Researcher: This site on a DUF302 domain-containing protein poses a mixed chemical problem: a binder must cover a methionine-rich strand while accommodating nearby lysines and acidic side chains.

The target sequence is: MKTQKTLKISLLVLTLALAAGRAPVASAGTLVNRTVVSGSVPDVVDALSKMVAKNGMMVMGELHQGKVLEMTGLQVESESIFVGSPTMGKKLFSADPGVGLVVPVRINVFKDAEGRTVVSYIPPSKLLADYDNPMLNQAAGMLDDNLAKMTGMLH

The starting minibinder, our first reference, is: SEEEEQEEADEELMEQYKKVAAFAVDNEDSDEGEEEAEELAENFIKAAEKASEDAKEVIANALKNLMKLYKKDTLKYKLLKIAYKAV

Structure prediction before any mutation:
């Protein structure tokens, strides 16, 4: 009977549309920790670097990508520092030498589109999760806590 | 062992760096601070004398990055400079 098949097809399509309409929209993950901080990018980098030293860690490198990009005519305010310590590095590298992709941790300080100074990083535990190594979990969590503490002291 | 003794010496230099860095971040210039800075400098130099060249290179880089945050006419900068020269 053509009417029965047509009704079943229409009901199936309607059910799928209703189910799709009720499904939550997949949201973007909140992988990045961001903190808005008062001051210029250089002044915030200086304050952050002092907090790193105060917490017994080291600024091991700096990248002035904004200045590099000015050579192209692009005006961006963006600087990164690389933060770690020998003690934390020993724990992480002993568990997996591939952690050198994640540590020392890059922290980026930049002006956003609204002109606010933002301190940003990806928590090491989130990056290290892909290593699938439980020996990394506690050390990564401690590093997450230290980073949250250091960036929280800025605000 | 000789390797373990060297590791302990390098860890001691790292601990002395932490004390110097904390002083630099937290200290205001004062007479009491000057005496503390002299003691920190002495202890740091002793630790640096025992440390490996690799440990000294790591600490020198950390000190260089910290020194540039402070004015040269401060007690904290002078302490950091002494430590930097020792490594």

Modeller: The structures are computed, so every effect on binding is a prediction rather than a measurement. The binder's first and third helices face the target helix bearing Asp46 to Lys54 and the target strand from Met58 to Glu62.

Researcher: Take V25P, V58Y and L69D. Binder Val25 rests against target Lys50 and Lys54, Val58 against target Met58, and Leu69 against target Asp46, Ser49 and Lys50. True or false: this mutant boosts affinity.

Modeller: False; predicted affinity falls sharply, and no reliable complex emerges. Proline could disrupt the first helix, tyrosine could crowd target Met58, and aspartate could repel target Asp46, but their effects cannot be separated.

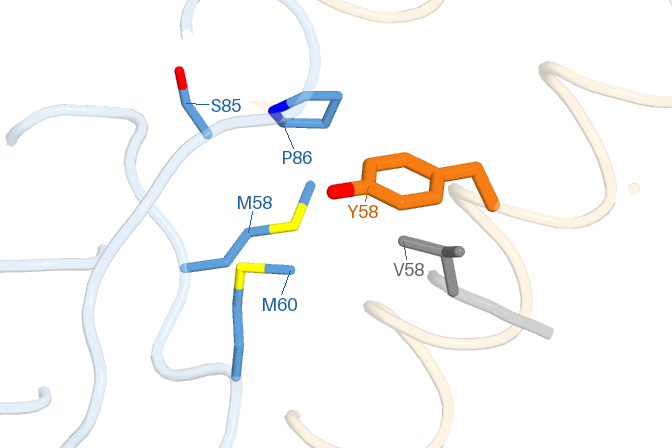
V58Y near target Met58, Met60 and Pro86, with the old side chain gray, the new one orange and target residues blue. Dashes in these pictures mark polar contacts in a single prediction; only those that persist from model to model count as bonds in the text.

Researcher: Binder Tyr17 and Ala62 both contact target Met58, and Asp26 forms a salt bridge with target Lys54. Do Y17M, D26N and A62L weaken or strengthen the grip?

Modeller: They are predicted to weaken it greatly, leaving the binding arrangement uncertain. The mutant loses a ring and a charge, and leucine may not fit where alanine did.

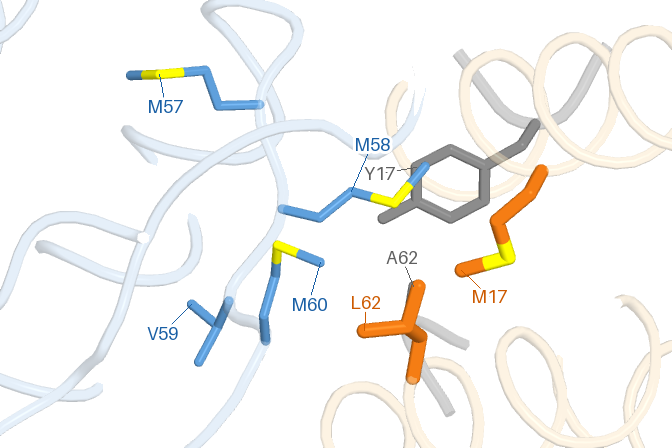
A62L and Y17M beside target Met57 to Met60.

Researcher: Binder Ile59 grazes target Met58, and Leu66 sits against target Ala53. How do I59E and L66V change affinity?

Modeller: They probably lower it. Glu59 still grazes that methionine, but Val66 hardly reaches the alanine. Binder Ala21 gains contact with target Ala53, and Glu28 pairs with target Lys50, apparently too little to offset a shorter side chain or the added charge.

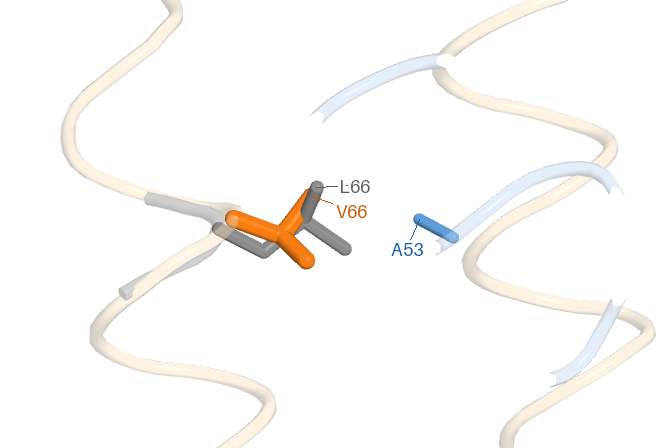
L66V beside target Ala53.

Researcher: Binder Asn61 hydrogen-bonds to the backbone of target Met60, and Tyr70 lies against target Lys50. In which direction do N61I and Y70Q push binding?

Modeller: Downward, in the prediction. Ile61 touches the methionine but cannot make that hydrogen bond, Gln70 only brushes the lysine, and binder Leu66 leaves target Ala53. Any of these losses could matter.

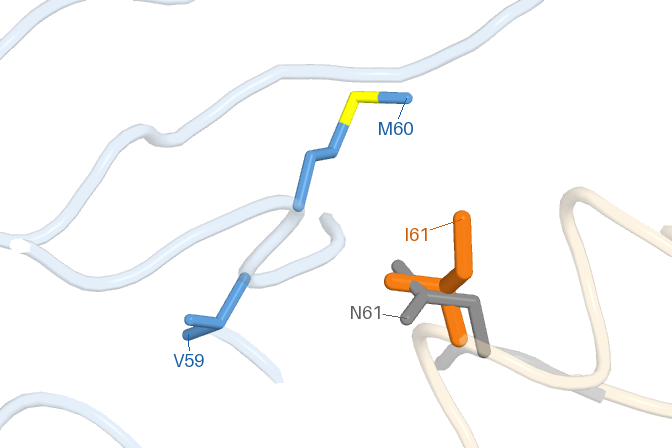
N61I beside target Val59 and Met60.

Researcher: Lys46, in the binder's second helix, has no stable target contact. Would K46E count as affinity-maturing?

Modeller: No, predicted affinity stays about flat. Glutamate finds no partner either, so the charge reversal is probably too remote to matter.

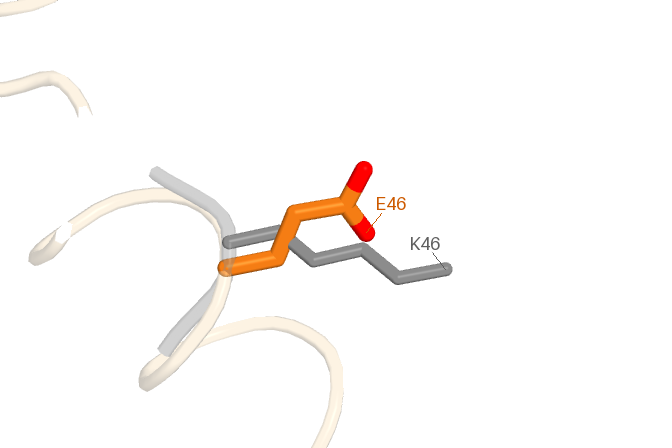
K46E, with no target residue close enough to draw.

Researcher: Binder Ala9 and Glu32 have no lasting target contacts, while Leu69 covers target Asp46, Ser49 and Lys50. True or false: A9L, E32D and L69R boost affinity.

Modeller: True, predicted affinity goes up, and this becomes the reference. Leu9 and Asp32 stay out of the interface. Arg69 keeps leucine's contacts while adding salt bridges to target Asp46 and Glu62 and a hydrogen bond to target Ser49, although binder Asp26 loses its bridge. Arginine's long stem and charged tip plausibly suit this spot, but this mutant alone cannot assign credit.

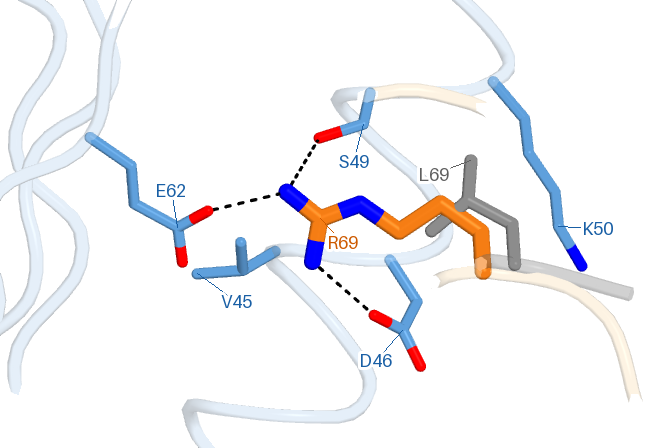
L69R among target Asp46, Ser49, Lys50 and Glu62.

Researcher: Binder Tyr17 contacts target Met58, and Asp26 now only skims target Lys54. Do Y17H and D26I loosen or tighten the hold?

Modeller: The prediction is a much looser hold, with no dependable placement. The smaller, more polar histidine may cover methionine poorly, and isoleucine cannot pair with lysine.

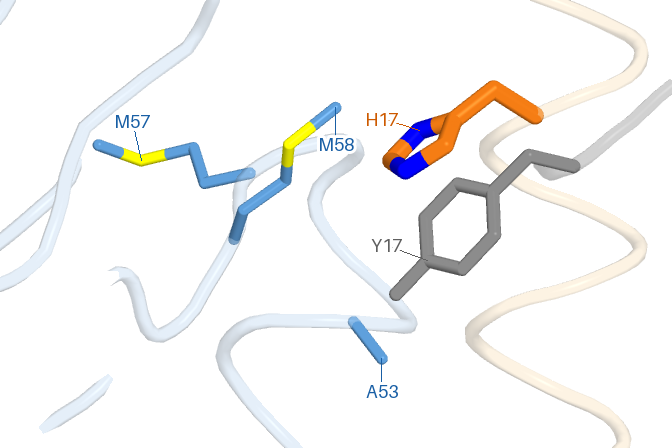
Y17H near target Ala53, Met57 and Met58.

Researcher: Next are Y17F, N61Y and N65S. Binder Tyr17 meets target Met58, while Asn61 and Asn65 hydrogen-bond to the backbone of target Met60 and Val59, respectively. What happens to affinity?

Modeller: It probably drops. Phe17 retains its contact, Tyr61 spreads across target Val59 to Gly61, and Ser65 touches target Val59 while hydrogen-bonding to target Glu62. Binder Ile59 also settles against target Met58. However, both backbone hydrogen bonds disappear, suggesting that extra contact cannot replace satisfying the strand's polar edge.

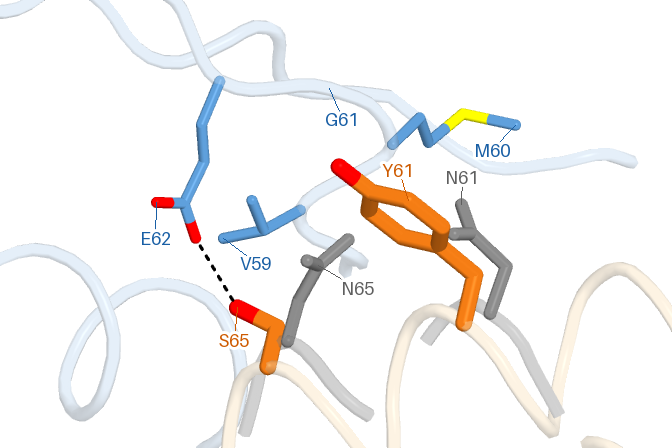
N61Y and N65S along target Val59 to Glu62.

Researcher: Glu7, in the binder's first helix, makes no persistent target contact. Which way does E7Y move binding?

Modeller: Nowhere much, by the prediction. Tyrosine just brushes target Lys90, probably too lightly to help. The reference stays.

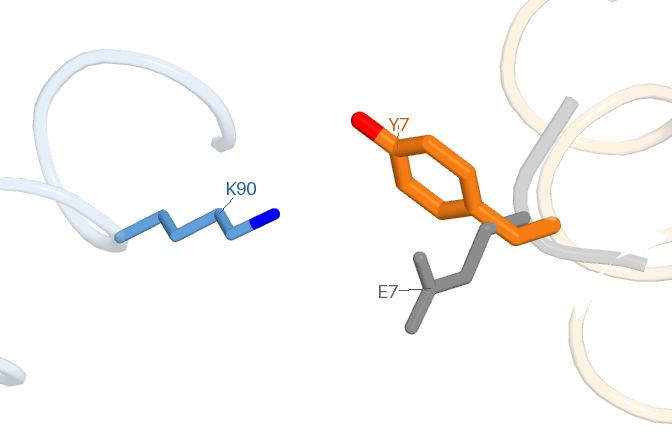
E7Y near target Lys90.

Researcher: Binder Met14 touches target Met58 and Pro86, and Tyr70, in a loop, meets target Lys50. Would M14L with Y70F mature affinity?

Modeller: Yes, the predicted gain is large, and both are carried into the new reference. Leu14 keeps only the proline contact, and Phe70 stays against the lysine. The contacts do not explain the gain. Leucine's lower flexibility or a less polar ring beside lysine's hydrocarbon stem might contribute.

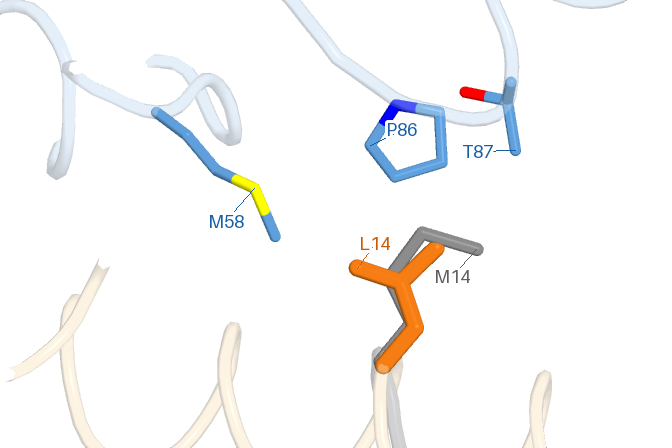
M14L near target Met58, Pro86 and Thr87.

Researcher: Binder Lys18 skims target Gly56 and Thr87, and Ala21 skims target Ala53. Arg69 bridges target Asp46 and Glu62 and now hydrogen-bonds with target Lys50 through backbone. True or false: K18R, A21R and R69F raise affinity.

Modeller: False; predicted affinity plunges, and the complex cannot be placed with confidence. Phenylalanine cannot form salt bridges, and an arginine at binder position 21 may be too bulky.

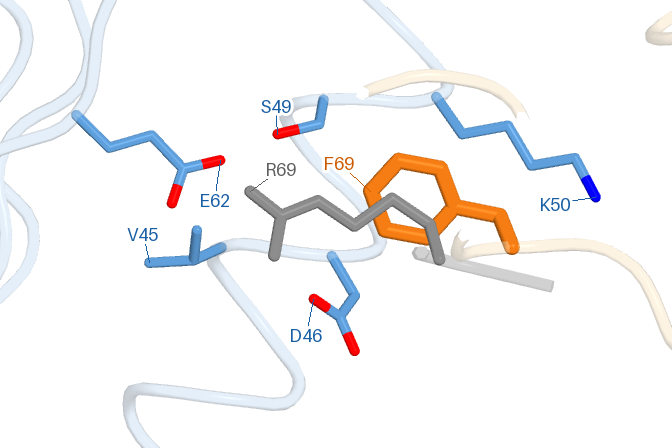
R69F near target Asp46, Ser49, Lys50 and Glu62.

Researcher: Does R69L alone, replacing the binder arginine that pairs with those target acids, weaken or strengthen the grip?

Modeller: It weakens the predicted grip. Leucine still covers target Asp46, Ser49 and Lys50, but without the salt bridges or hydrogen bond. Binder Glu28 also loses target Lys50, and Leu66 loses target Ala53. This isolates arginine's benefit, which likely comes from its charged tip and from steadying neighboring contacts.

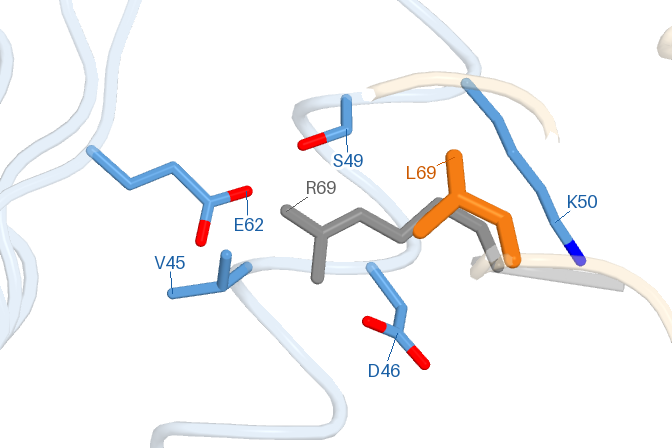
R69L among target Asp46, Ser49, Lys50 and Glu62.

Researcher: Binder Ala21 lightly touches target Ala53, Arg69 engages the acids, and Phe70 leans on target Lys50. How do A21E, R69G and F70N affect affinity?

Modeller: They probably lower it greatly, and no trustworthy arrangement results. Glycine removes the arginine side chain and may destabilize the helix, while the other substitutions put polar groups where nonpolar ones met the target.

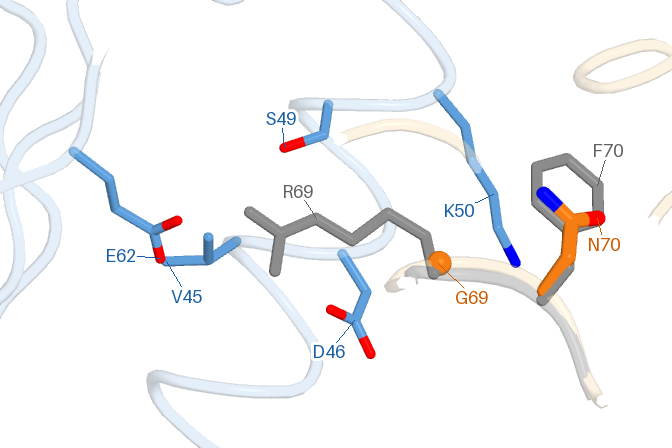
R69G and F70N, overlaid on the reference's pose, near target Asp46, Lys50 and Glu62.

Researcher: Lys76, in the binder's fourth helix, has no regular partner on the target. In which direction does K76M push binding?

Modeller: Upward, in the prediction, making this the reference. Met76 has no partner either, yet binder Lys18 and Ala21 settle against target Gly56 and Ala53, and Asp26 regains its bridge to target Lys54. The effect seems indirect, perhaps through the binder's own packing.

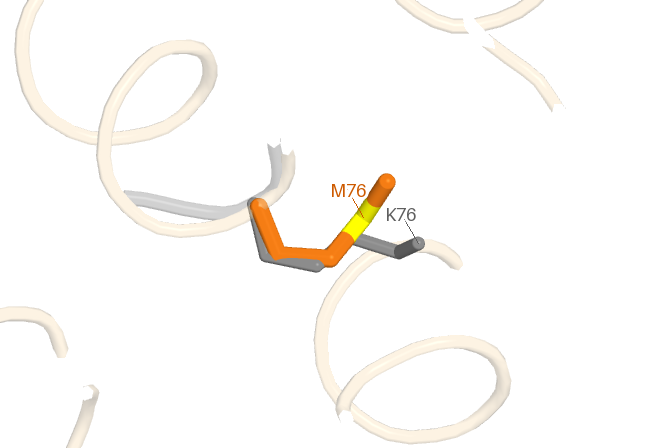
K76M, with no target residue near enough to show.

Researcher: Binder Asp26 pairs with target Lys54, and Leu66 fits against target Lys50 and Ala53. Are D26Y and L66F affinity-maturing?

Modeller: No, they severely erode predicted affinity. Tyr26 loses contact with the target, while Phe66 keeps leucine's partners. The missing salt bridge or an oversized ring could be responsible, though the reference once improved despite losing that bridge.

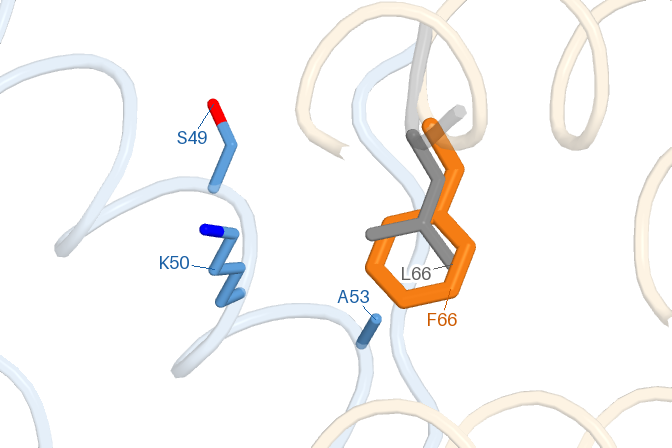
L66F beside target Ser49, Lys50 and Ala53.

Researcher: Binder Val25 touches target Lys50 and Lys54, Glu28 pairs with target Lys50, and Arg69 with the acids. True or false: V25I, E28V and R69Q improve affinity.

Modeller: False; predicted affinity falls steeply, without a credible binding position. Removing charges that complement the target's helix is a likely cause, and the extra bulk of isoleucine cannot be judged separately.

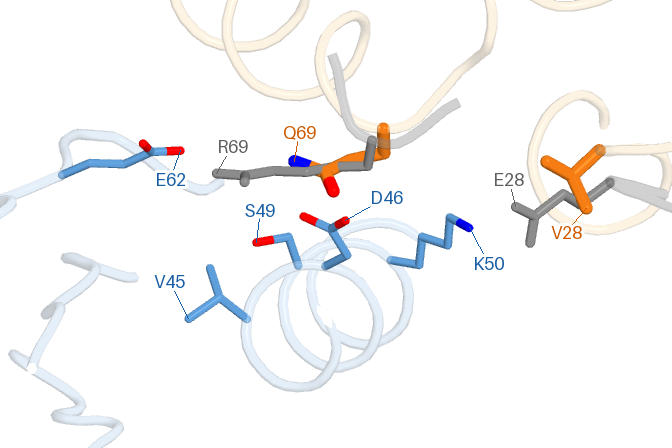
R69Q and E28V near target Asp46, Lys50 and Glu62.

Researcher: Binder Ala22 grazes target Lys54, Asn65 bonds to the backbone of target Val59, and Phe70 covers target Lys50. Do A22E, N65I and F70K weaken or strengthen the hold?

Modeller: They weaken it greatly in the prediction. Glu22 only skims target Ala53 and Lys54, Ile65 spans target Val59 to Glu62 without the hydrogen bond, and Lys70 scarcely meets target Lys50. Binder Arg69 gains a bridge to target Glu79, but Ala21, Glu28 and Leu66 lose packing contacts. An unsatisfied backbone and repulsion between lysines may both contribute.

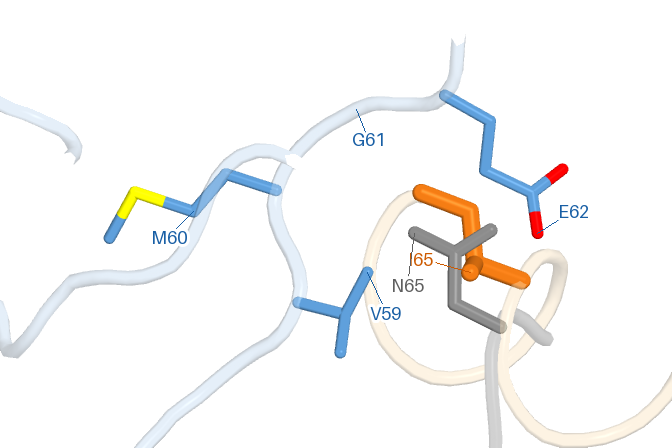
N65I along target Val59 to Glu62.

Researcher: Binder Asn61 bonds to the backbone of target Met60, Arg69 bridges the acids, and Phe70 meets target Lys50. How do N61L, R69L and F70I change affinity?

Modeller: They probably lower it. Leu61 merely grazes the methionine, Leu69 keeps only its packing, and Ile70 loses contact. Binder Asn65 and Leu66 also lose some packing, and Lys68 its bridge to target Glu62. The arginine's removal could account for the drop, so the others' share is uncertain.

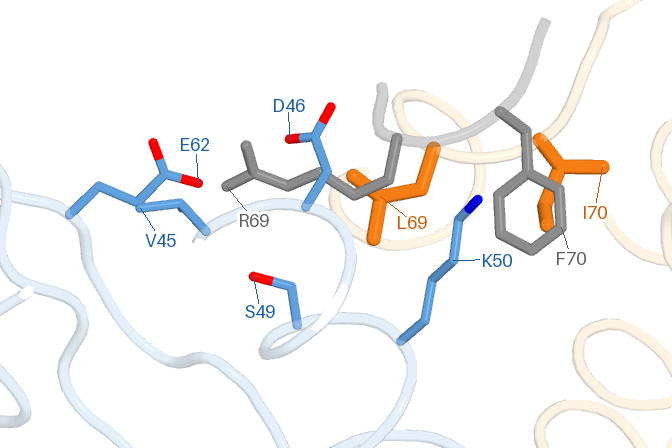
R69L and F70I near target Asp46, Lys50 and Glu62.

Researcher: Which design is best overall?

Modeller: The reference carrying A9L, M14L, E32D, L69R, Y70F and K76M. Its predicted binding is far better than the start's, with a confidently modelled interface.

Its sequence is: SEEEEQEELDEELLEQYKKVAAFAVDNEDSDDGEEEAEELAENFIKAAEKASEDAKEVIANALKNLMKRFKKDTLMYKLLKIAYKAV

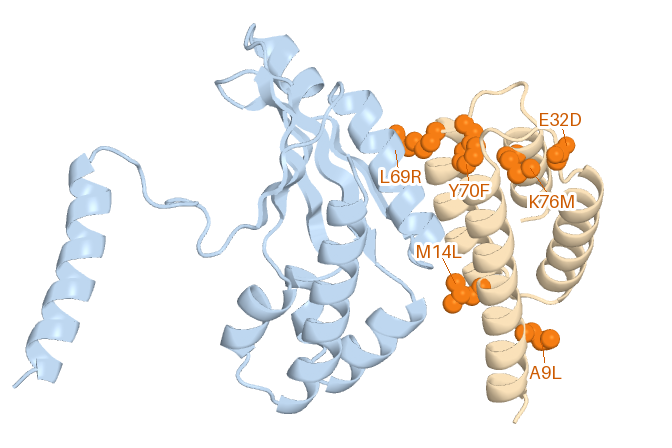
The final complex, with the target pale blue, the binder pale orange and side chains that differ from the start as orange spheres.

Researcher: What does this target want from a binder?

Modeller: The predictions favor nonpolar packing bordered by matched polar groups. The clearest preference is binder Arg69, reaching target Asp46 and Glu62, with Lys68 also pairing with the latter. Binder Asn61 and Asn65 satisfy the strand's backbone, while Glu28 and Asp26 complement target Lys50 and Lys54.

For packing, they favor binder Tyr17, Val58 and a small Ala62 around target Met58, and Leu14 against target Pro86. Binder Ala21, Val25, Leu66 and Phe70 cover the target's helix, and Met76 seems to help indirectly.

They disfavor removing the charge at binder position 69, trading the asparagines for hydrophobic bulk, enlarging the interface alanines, or putting polar side chains at position 70. Apart from the arginine, these warnings rest on combined substitutions and are less certain.